The target is an NTF2 domain-containing protein from Mortierellaceae: MLHAQIAAGFSQTYFDIVKNDSNPKDFTNFYRADSLLNVNAKPVAGVDNICKELAGVYSSMRLLNTVTLSQPSEKDILVVVAGRSEKISGDETLSVSHTFLLKSIDGTKDFYVLNHVMAYKDL

The starting binder is an antibody Fv, with its heavy and light chains each numbered sequentially: VH: EVKLLESGPGLVQPSQTLSLTCTVSGFYSFSTELSWVRQPPGKGLEWIAAIILDVIKEYNSALKSRLSINRDTSKSQVFLKMNSLQTEDTAIYFCTRSGEGSVLGYWGPGTMVTVSS VL: DIQMTQSPPSLSASLGDKVTITCQASQDISKYLAWYQQKPGKAPRQLIRYASKLQLGTPSRFSGSGSGRDFSFSISNVASEDIASYYCLQYDSPYTFGAGTKLEIK

Folding the sequences together gives this model.
């Protein structure tokens, strides 16, 4: 199924960046001006703000593994990633959930993250 | 900046296998699609194959049995193979990609392939 | 496979004319249609995406419309630099070009 393959490729690309580099510039190409991030009910808008928030969050933990699920909606793809991470400041392991809405750019196979919801228990 | 450059054998004989390479720079997106499109002399455009990432491959149904598309991300290259060439496969072969909100918006200059004895 | 019927195959116009080219899809493709211009010896250039959205750098005298199966592309105030072949592309599943329309200035 095409949507599952795209979601897997997206997840691999995205989380390889998370594992190897948390520079805010590395996330810029995933988001656009109309994108919205929500981290534990904290909304963040604007590409620069989103990328800085993500880099800060991702640098505070080390990603261990992920499981990716997806569901199509017309040309768009809902991607859910269940992740486990380890806090840098301790030995605590966290469950980190991501929901991405991958918005097709005008029906093409070119996508950006329109919505990103991240949740983990360190609220 | 996205740049595409095709390379190929130029002249090939019928029944042989065509091997084409597209060298790509300026990669921007996880979902960037790269396609091959051909144009016989004096005729229209024909989409033949696409690859997204390393694993998602699509082929023109009329040509599918003769085609294979692959990607080497370490060298920023995409390869097309077409088996059992015939004179009707004579065309300019373009590589082209989507991205930045375009569909097949970036094109190489094309490479001429002539299938002749 | 989705088939695209493009007409006319050729078109002769005077400077300043308005010309219209059509594409008909064999099935509903929503608005997943693009238009390309190709000048002799050059690679195609995308002019329009999503049936009617002009690409950056496309002059405003170019326009597109339609949805479903029937699509139109128009050039108002035809200029000499518009001498080219024009192609539609459906990109709903996976890709099909129309046969093309050659525009000449008389």
């Amino acid at each position: 199924m095409l949507h599952a393959q795209i979601a897997a490729g997206f997840s691999q690309t995205y989380f390889d960046i998370v594992k190897n580099d948390s520079n805010p510039k590395d996330f810029t190409n995933f988001y656009r001006a109309d994108s919205l991030l929500n981290v534990n009910a904290k909304p963040v808008a604007g590409v620069d703000n989103i990328c800085k928030e993500l880099a800060g969050v991702y640098s505070s933990m080390r990603l261990l593994n992920t499981v990716t699920l997806s569901q199509p909606s017309e040309k768009d793809i809902l991607v859910v990633v269940a992740g486990r991470s380890e806090k840098i400041s301790g030995d605590e392991t966290l469950s980190v959930s991501h929901t991405f809405l991958l918005k097709s750019i005008d029906g093409t196979k070119d996508f950006y993250v329109l919505n990103h919801v991240m949740a983990y228990k360190d609220l | 900046e996205v740049k595409l450059l095709e390379s190929g054998p130029g002249l090939v004989q019928p029944s042989q296998t065509l091997s084409l390479t597209c060298t790509v720079s300026g990669f921007y997106s996880f979902s960037t699609e790269l396609s091959w499109v051909r144009q016989p002399p004096g005729k229209g455009l024909e989409w033949i194959a696409a690859i997204i990432l390393d694993v998602i491959k699509e082929y023109n149904s009329a040509l599918k049995s003769r085609l294979s598309i692959n990607r080497d991300t370490s060298k920023s290259q995409v390869f097309l193979k077409m088996n059992s060439l015939q004179t009707e496969d004579t065309a300019i072969y373009f590589c082209t990609r989507s991205g930045e909100g375009s569909v097949l918006g970036y094109w190489g200059p094309g490479t001429m392939v002539t299938v002749s004895s | 496979d989705i088939q695209m019927t493009q007409s006319p195959p050729s078109l002769s116009a005077s400077l300043g004319d308005k010309v219209t080219i059509t594409c008909q899809a064999s099935q509903d493709i929503s608005k997943y249609l693009a238009w390309y211009q190709q000048k002799p010896g050059k690679a195609p250039r995308q002019l329009i995406r999503y049936a009617s959205k002009l690409q950056l750098g496309t002059p405003s005298r170019f326009s597109g419309s339609g949805s479903g199966r029937d699509f139109s592309f128009s050039i108002s105030n035809v200029a000499s630099e518009d001498i080219a072949s024009y192609y539609c592309l459906q990109y709903d599943s996976p890709y099909t070009f129309g046969a093309g329309t050659k525009l000449e200035i008389k």

The site combines a largely hydrophobic patch on the target (Leu2, Ile6, Gly9, Phe10, Phe30, Leu102 and Phe111) with a charged loop running from Asp106 to Asp110 and a separate loop residue, Lys75. At the start, the heavy chain covers the patch and the Lys109 end of the charged loop, while the light chain meets Asp106 and Lys75. Every structure and outcome here is computed, and nothing has been measured.

## Round 1: heavy I52T/light R49L

Judged against the running best, here the starting design, the I52T/R49L variant's predicted hold on the target is looser. Heavy Ile52 in CDR-H2 packs against target Lys109, and light Arg49, a framework residue, forms a salt bridge with target Asp106. Threonine offers less hydrophobic surface and leucine has no charge, so either could be responsible. The variant has no reliable pose and is set aside.

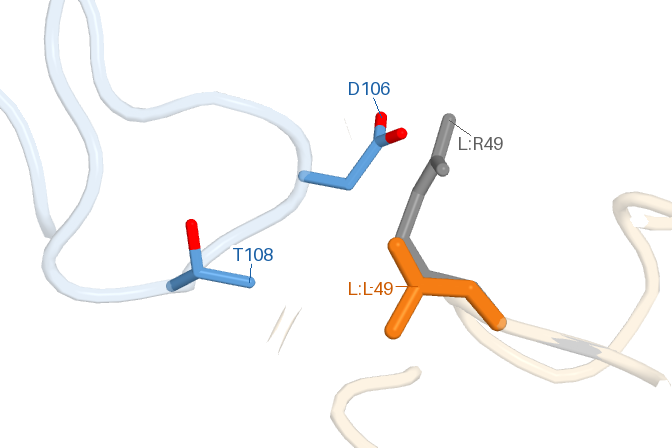
Light R49L, laid onto the earlier pose near target Asp106 and Thr108, with the old side chain gray, the new one orange and target residues blue. Dashes in these pictures mark polar contacts in a single prediction; the text goes by what most predictions agree on, which may be fewer bonds.

## Round 2: light K53D

K53D brings a large loss in predicted affinity. Light Lys53 in CDR-L2 also pairs with target Asp106. Aspartate puts a negative charge where that acid had a positive partner, so repulsion is the likely cause, although the variant's pose is too uncertain to show it. Lysine stays.

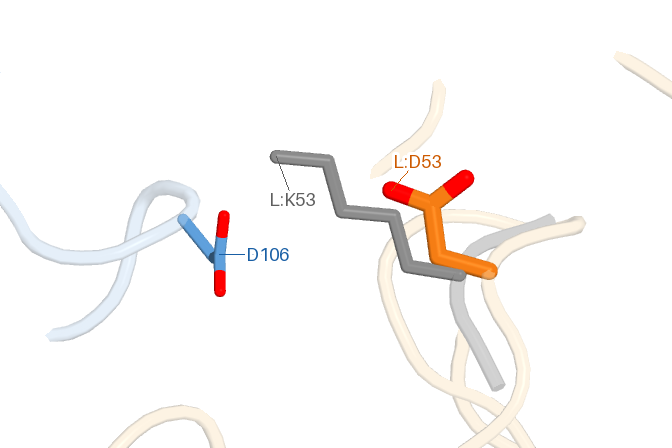
Light K53D beside target Asp106.

## Round 3: heavy L104F

With L104F, predicted binding improves. Neither leucine nor phenylalanine at this CDR-H3 position makes steady contact with the target, so the contacts do not explain the gain. The larger ring may help support the loop from within. The edit enters the running best.

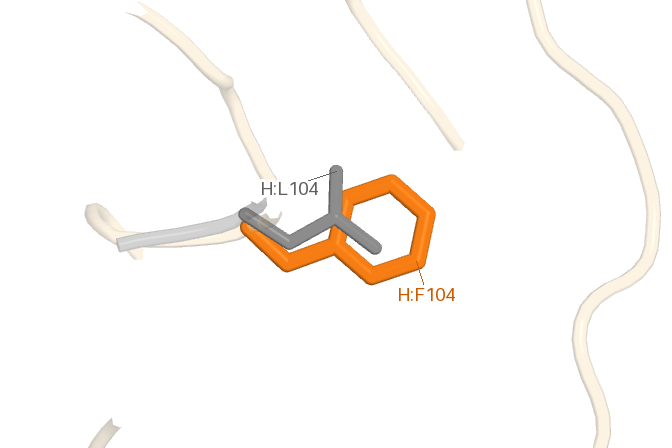
Heavy L104F, with no target residue close enough to draw.

## Round 4: heavy S31E/light D92K

The S31E/D92K variant is predicted to be a far worse binder than the running best. Heavy Ser31 in CDR-H1 hydrogen-bonds to the backbone of target Lys109, a job for which glutamate is long and lacks a side-chain donor. Light Asp92 in CDR-L3 forms a salt bridge with target Lys75, which another lysine would tend to repel. No dependable pose emerges, and both edits are dropped.

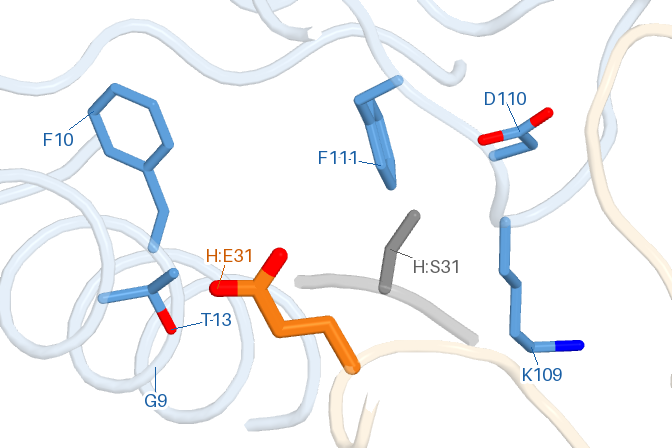
Heavy S31E, laid onto the earlier pose near target Lys109, Asp110 and Phe111.

## Round 5: heavy I52Y/L53D/E58P/G101D

Against the running best, this variant's modelled grip is far looser. In CDR-H2, the edits put a bulky ring at the Ile52 contact with target Lys109, a charge at Leu53 near target Ile6, and a proline in place of Glu58's salt bridge to Lys109. In CDR-H3, Gly101, whose backbone bonds to target Asp110, becomes an acid itself. The pose is unresolved, and no single edit can be blamed. None is kept.

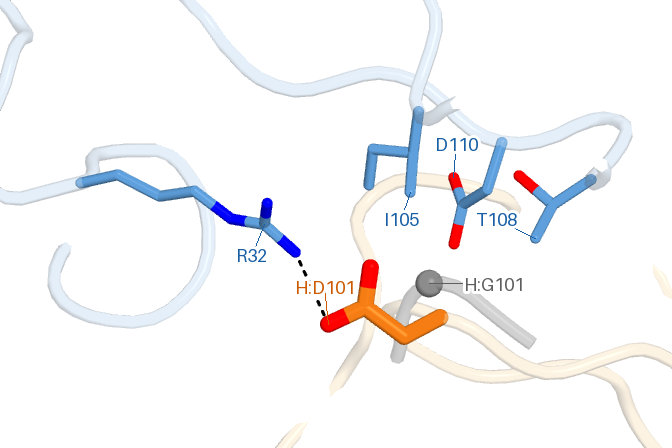
Heavy G101D near target Arg32, Thr108 and Asp110.

## Round 6: heavy V55T/I56V

V55T/I56V yields a gain in predicted affinity. Heavy Val55 has no steady contact, whereas threonine grazes target Gln5. Heavy Ile56 rests on target Leu2 and Gln5, and the shorter valine rests on Gln5 and Ile6, with heavy Glu58 now reaching Leu2. CDR-H2 may sit more comfortably on the helix, even though backbone hydrogen bonds from heavy Ser31 to target Lys109 and from heavy Gly101 to target Asp110 disappear. Both edits carry forward.

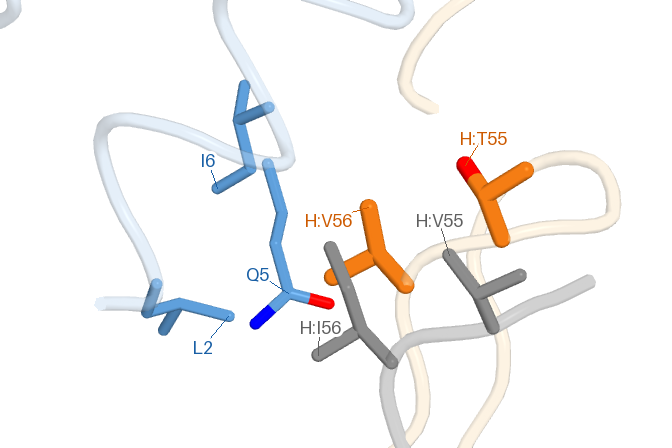
Heavy I56V and V55T beside target Leu2, Gln5 and Ile6.

## Round 7: heavy L53A/S98E/light Y32F/Y91F

With these four edits, predicted binding weakens sharply. Alanine trims heavy Leu53, which lies over target Gly9, and glutamate adds charge at heavy position 98, previously without steady contact. Light Tyr32 and Tyr91 both pack against the target loop around Gly107 and both lose their hydroxyls, which presumably costs Tyr91 its bond to the target Asp106 backbone. There is no trustworthy pose to separate these effects, and the running best stands.

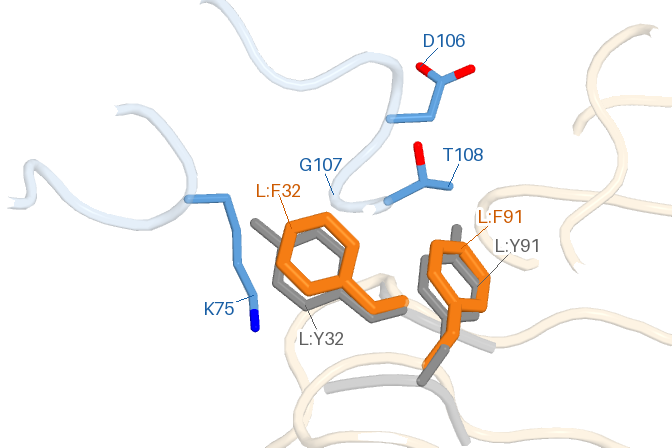
Light Y91F and Y32F, laid onto the earlier pose near target Lys75, Asp106, Gly107 and Thr108.

## Round 8: heavy S31V/E58S

The S31V/E58S variant is expected to bind far worse than the running best. Heavy Ser31 packs on target Asp110 and bonds to the Phe111 backbone, while valine only brushes target Ile6 and Lys109. Heavy Ser58 loses both the salt bridge to Lys109 and the packing on target Leu2, and heavy Val56 slips off Ile6. Heavy Gly101 regains its bond to Asp110, but that appears poor compensation for two polar anchors. The pair is discarded.

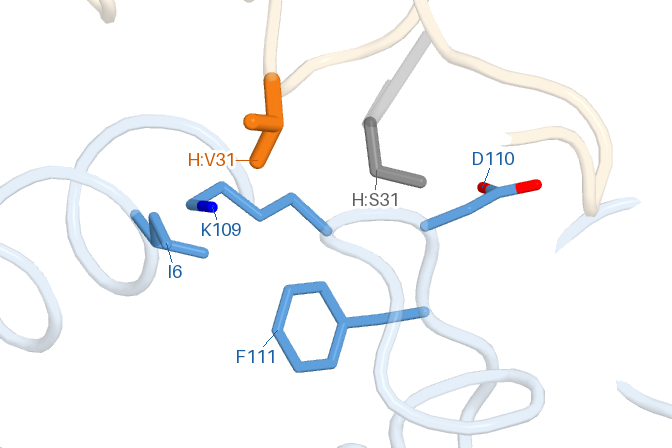
Heavy S31V among target Ile6, Lys109, Asp110 and Phe111.

## Round 9: heavy F30I/light Y91E

Compared with the running best, F30I/Y91E has a looser predicted hold. Heavy Phe30 nestles against target Phe10, Thr13, Phe30 and Phe111. Isoleucine keeps only Thr13 and Phe30, suggesting that it fills this aromatic patch less well. Light Glu91 retains none of the tyrosine's contacts with target Asp106, Gly107 and Thr108. Other heavy residues pick up contacts with target Asp110 and Phe111, apparently without making up the difference. Neither edit is retained.

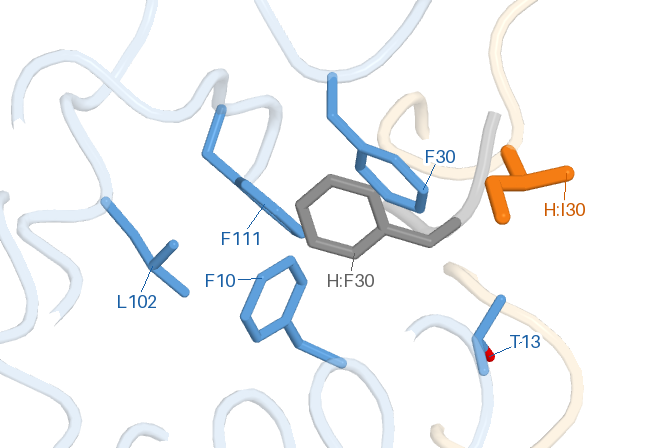
Heavy F30I against target Phe10, Thr13, Phe30, Leu102 and Phe111.

## Round 10: heavy S98K/light Y50V

S98K/Y50V gives a large predicted affinity loss. Heavy Ser98 has no steady target contact, but a long lysine could crowd the base of CDR-H3. Valine removes the ring with which light Tyr50 packs on target Asp106. Without a credible pose, both explanations remain tentative, and the running best is unchanged.

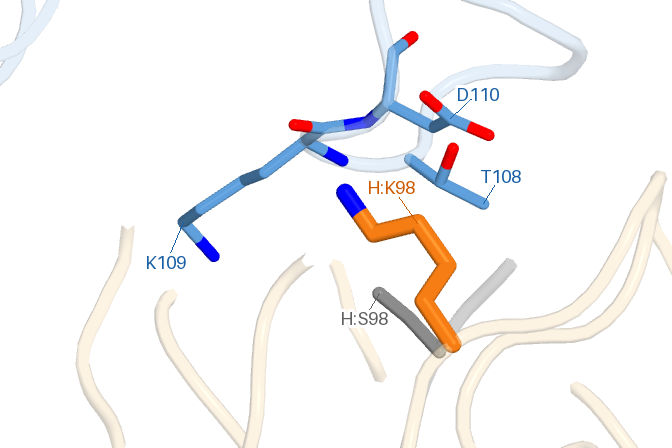
Heavy S98K near target Thr108, Lys109 and Asp110.

## Round 11: heavy V56T/G99Y

With V56T/G99Y, modelled binding weakens greatly. Threonine resembles valine in shape but brings a hydroxyl to heavy position 56, which packs on target Gln5 and Ile6. Tyrosine adds considerable bulk at heavy Gly99, which only skims target Asp110. The variant cannot be placed reliably, leaving the cause open, and it is set aside.

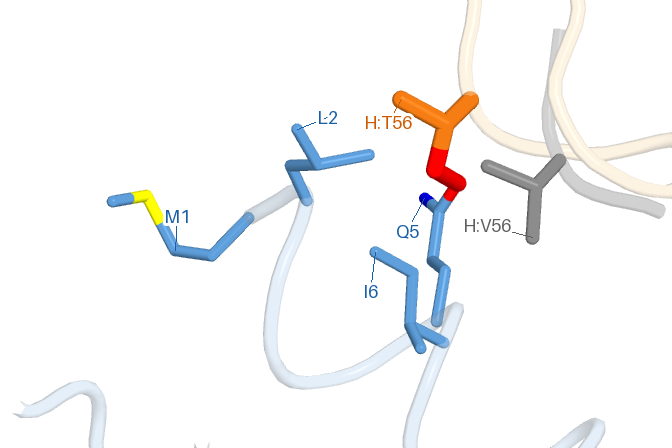
Heavy V56T beside target Leu2, Gln5 and Ile6.

## Round 12: light S93D/P94S

The S93D/P94S variant is predicted to be a better binder than the running best. Neither CDR-L3 position steadily touches the target before or after. Heavy Gly101 recovers its backbone bond to target Asp110, so the benefit may be indirect, perhaps through a change in loop shape once the proline is gone. Both edits are kept.

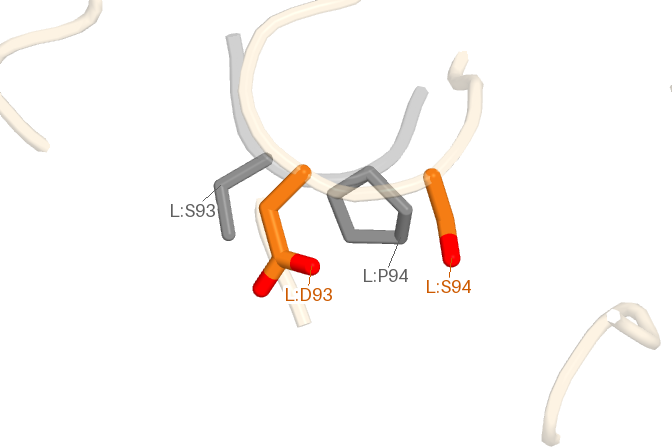
Light P94S and S93D, with no target residue close enough to draw.

## Round 13: heavy E100R/light Y32W/Y50I/Y91L

Judged against the running best, this variant's computed hold is far looser. Light Trp32 and Ile50 preserve the packing partners of the tyrosines they replace, but light Leu91 keeps only target Thr108 and loses the bond to the Asp106 backbone. Heavy Arg100 loses Glu100's backbone bond to target Asp110. Heavy Gly101 also lets go of Asp110, and light Lys53 of Asp106. One new bond, from heavy Ser29 to Asp110, seems too little to offset this erosion along the loop. All four edits are dropped.

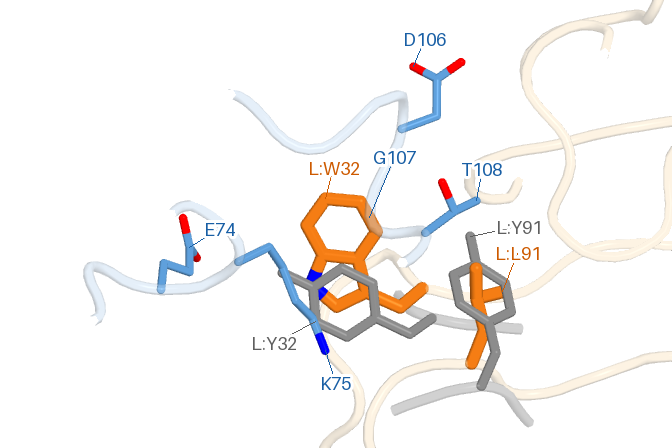
Light Y32W and Y91L near target Lys75, Asp106, Gly107 and Thr108.

## Round 14: heavy Y28S

Y28S produces a loss in predicted affinity. Tyrosine and serine at this CDR-H1 position both just graze target Asn29, so the local contacts explain little. Farther away, heavy Val103 gains packing on target Thr108 while light Arg49 and Lys53 lose theirs on Asp106, hinting at a small shift in pose. The running best stands.

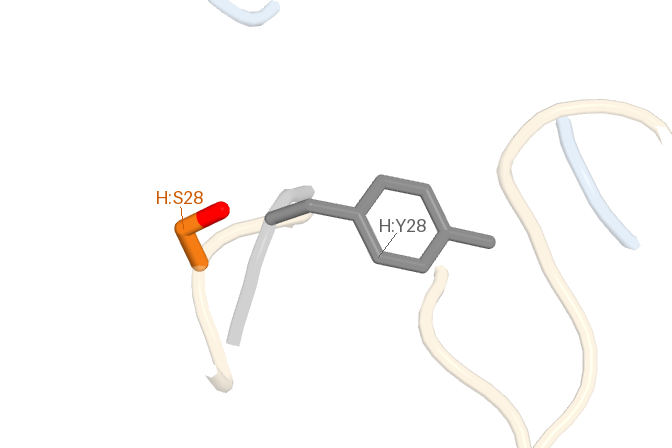
Heavy Y28S, with the old binder laid onto the new pose and no target residue close enough to draw.

## Round 15: heavy Y28S/T32Q/D54E/G99H

With Y28S/T32Q/D54E/G99H, predicted binding improves. Heavy Ser28, Gln32 and Glu54 make no steady contact, and His99, like the glycine before it, only skims target Asp110. The changes appear around them: heavy Ser29 now packs on Asp110 and heavy Glu33 on target Lys109, while heavy Ser31 loses packing on target Phe111 and heavy Glu100 and Gly101 lose their backbone bonds to Asp110.

Because Y28S alone is unfavorable, the other edits probably outweigh it or change its effect by reshaping the loops. All four carry forward.

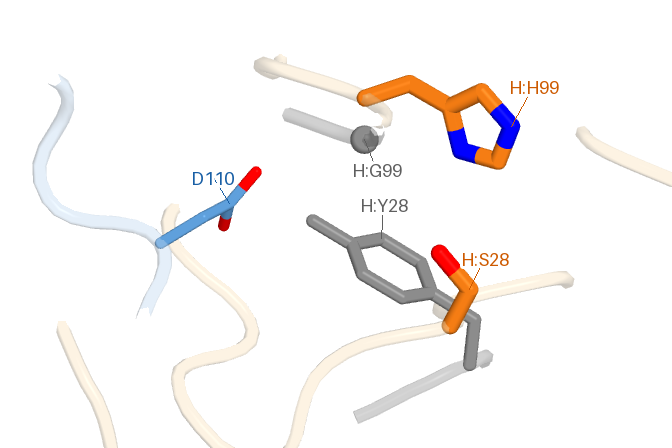
Heavy Y28S and G99H, with target Asp110.

## Round 16: heavy L53I/S98G

The L53I/S98G variant is expected to bind far worse than the running best. Heavy Ile53 packs on the same target residues as leucine: Ile6, Gly9 and Phe10. Heavy Gly98 gives up serine's faint contact with target Asp110, and heavy Ser29 loses its packing there too. These small changes hardly explain so large a drop, though glycine may loosen CDR-H3. Neither edit is kept.

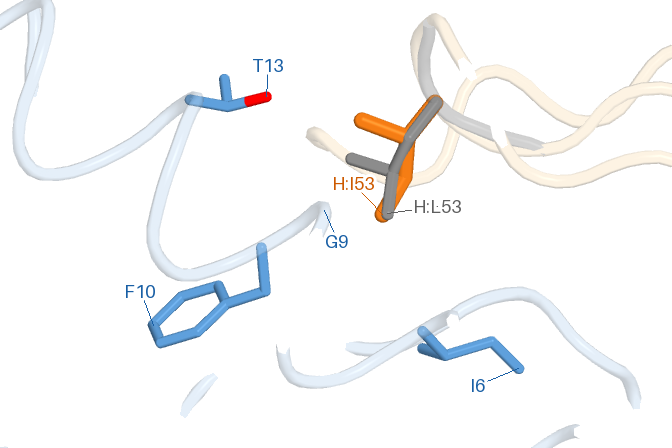
Heavy L53I against target Ile6, Gly9, Phe10 and Thr13.

## The resulting design

The best design overall comes from round 15: VH: EVKLLESGPGLVQPSQTLSLTCTVSGFSSFSQELSWVRQPPGKGLEWIAAIILETVKEYNSALKSRLSINRDTSKSQVFLKMNSLQTEDTAIYFCTRSHEGSVFGYWGPGTMVTVSS VL: DIQMTQSPPSLSASLGDKVTITCQASQDISKYLAWYQQKPGKAPRQLIRYASKLQLGTPSRFSGSGSGRDFSFSISNVASEDIASYYCLQYDDSYTFGAGTKLEIK

It carries heavy Y28S/T32Q/D54E/V55T/I56V/G99H/L104F and light S93D/P94S. Its interface is confidently modelled, and its predicted binding is far better than that of the starting design.

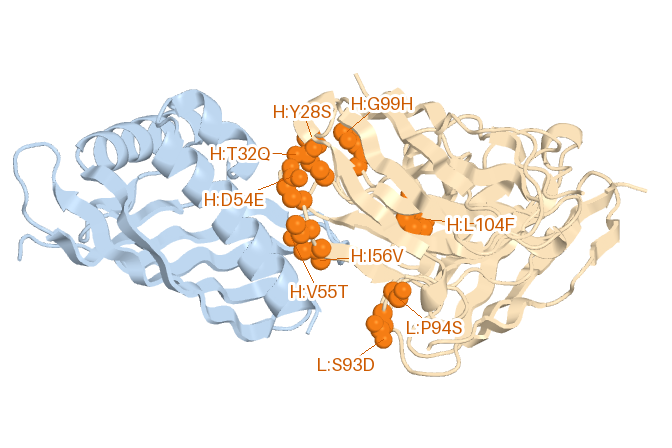
The final complex, with the target pale blue, the binder pale orange and side chains that differ from the start as orange spheres.

## What this target wants

On the hydrophobic patch, the predictions favor an aromatic ring at heavy position 30, where phenylalanine meets target Phe10, Phe30, Leu102, Phe111 and Tyr112. Aliphatic side chains cover the neighboring helix, with heavy Leu53 on target Ile6, Gly9 and Phe10, and heavy Val56 on Gln5 and Ile6.

Around the loops, they favor matched charges: heavy Glu58 with target Lys109, heavy Glu100 with target Arg32, light Asp92 with target Lys75, and light Arg49 with target Asp106. A small hydrogen-bond donor, heavy Ser31, reaches the backbone of target Lys109 and Phe111. Heavy Ile52 and Glu33 and light Tyr95 further surround Lys109, while light Tyr32 rests on target Lys75 and Gly107.

The clearest thing to avoid is an acid at light position 53, near target Asp106. Every variant that replaces heavy Ser31, Leu53, Glu58 or Ser98, or light Tyr91, also fares worse, although those edits always come with others. The predicted gains come mostly from positions at or beyond the edge of the interface, with the main anchors left in place.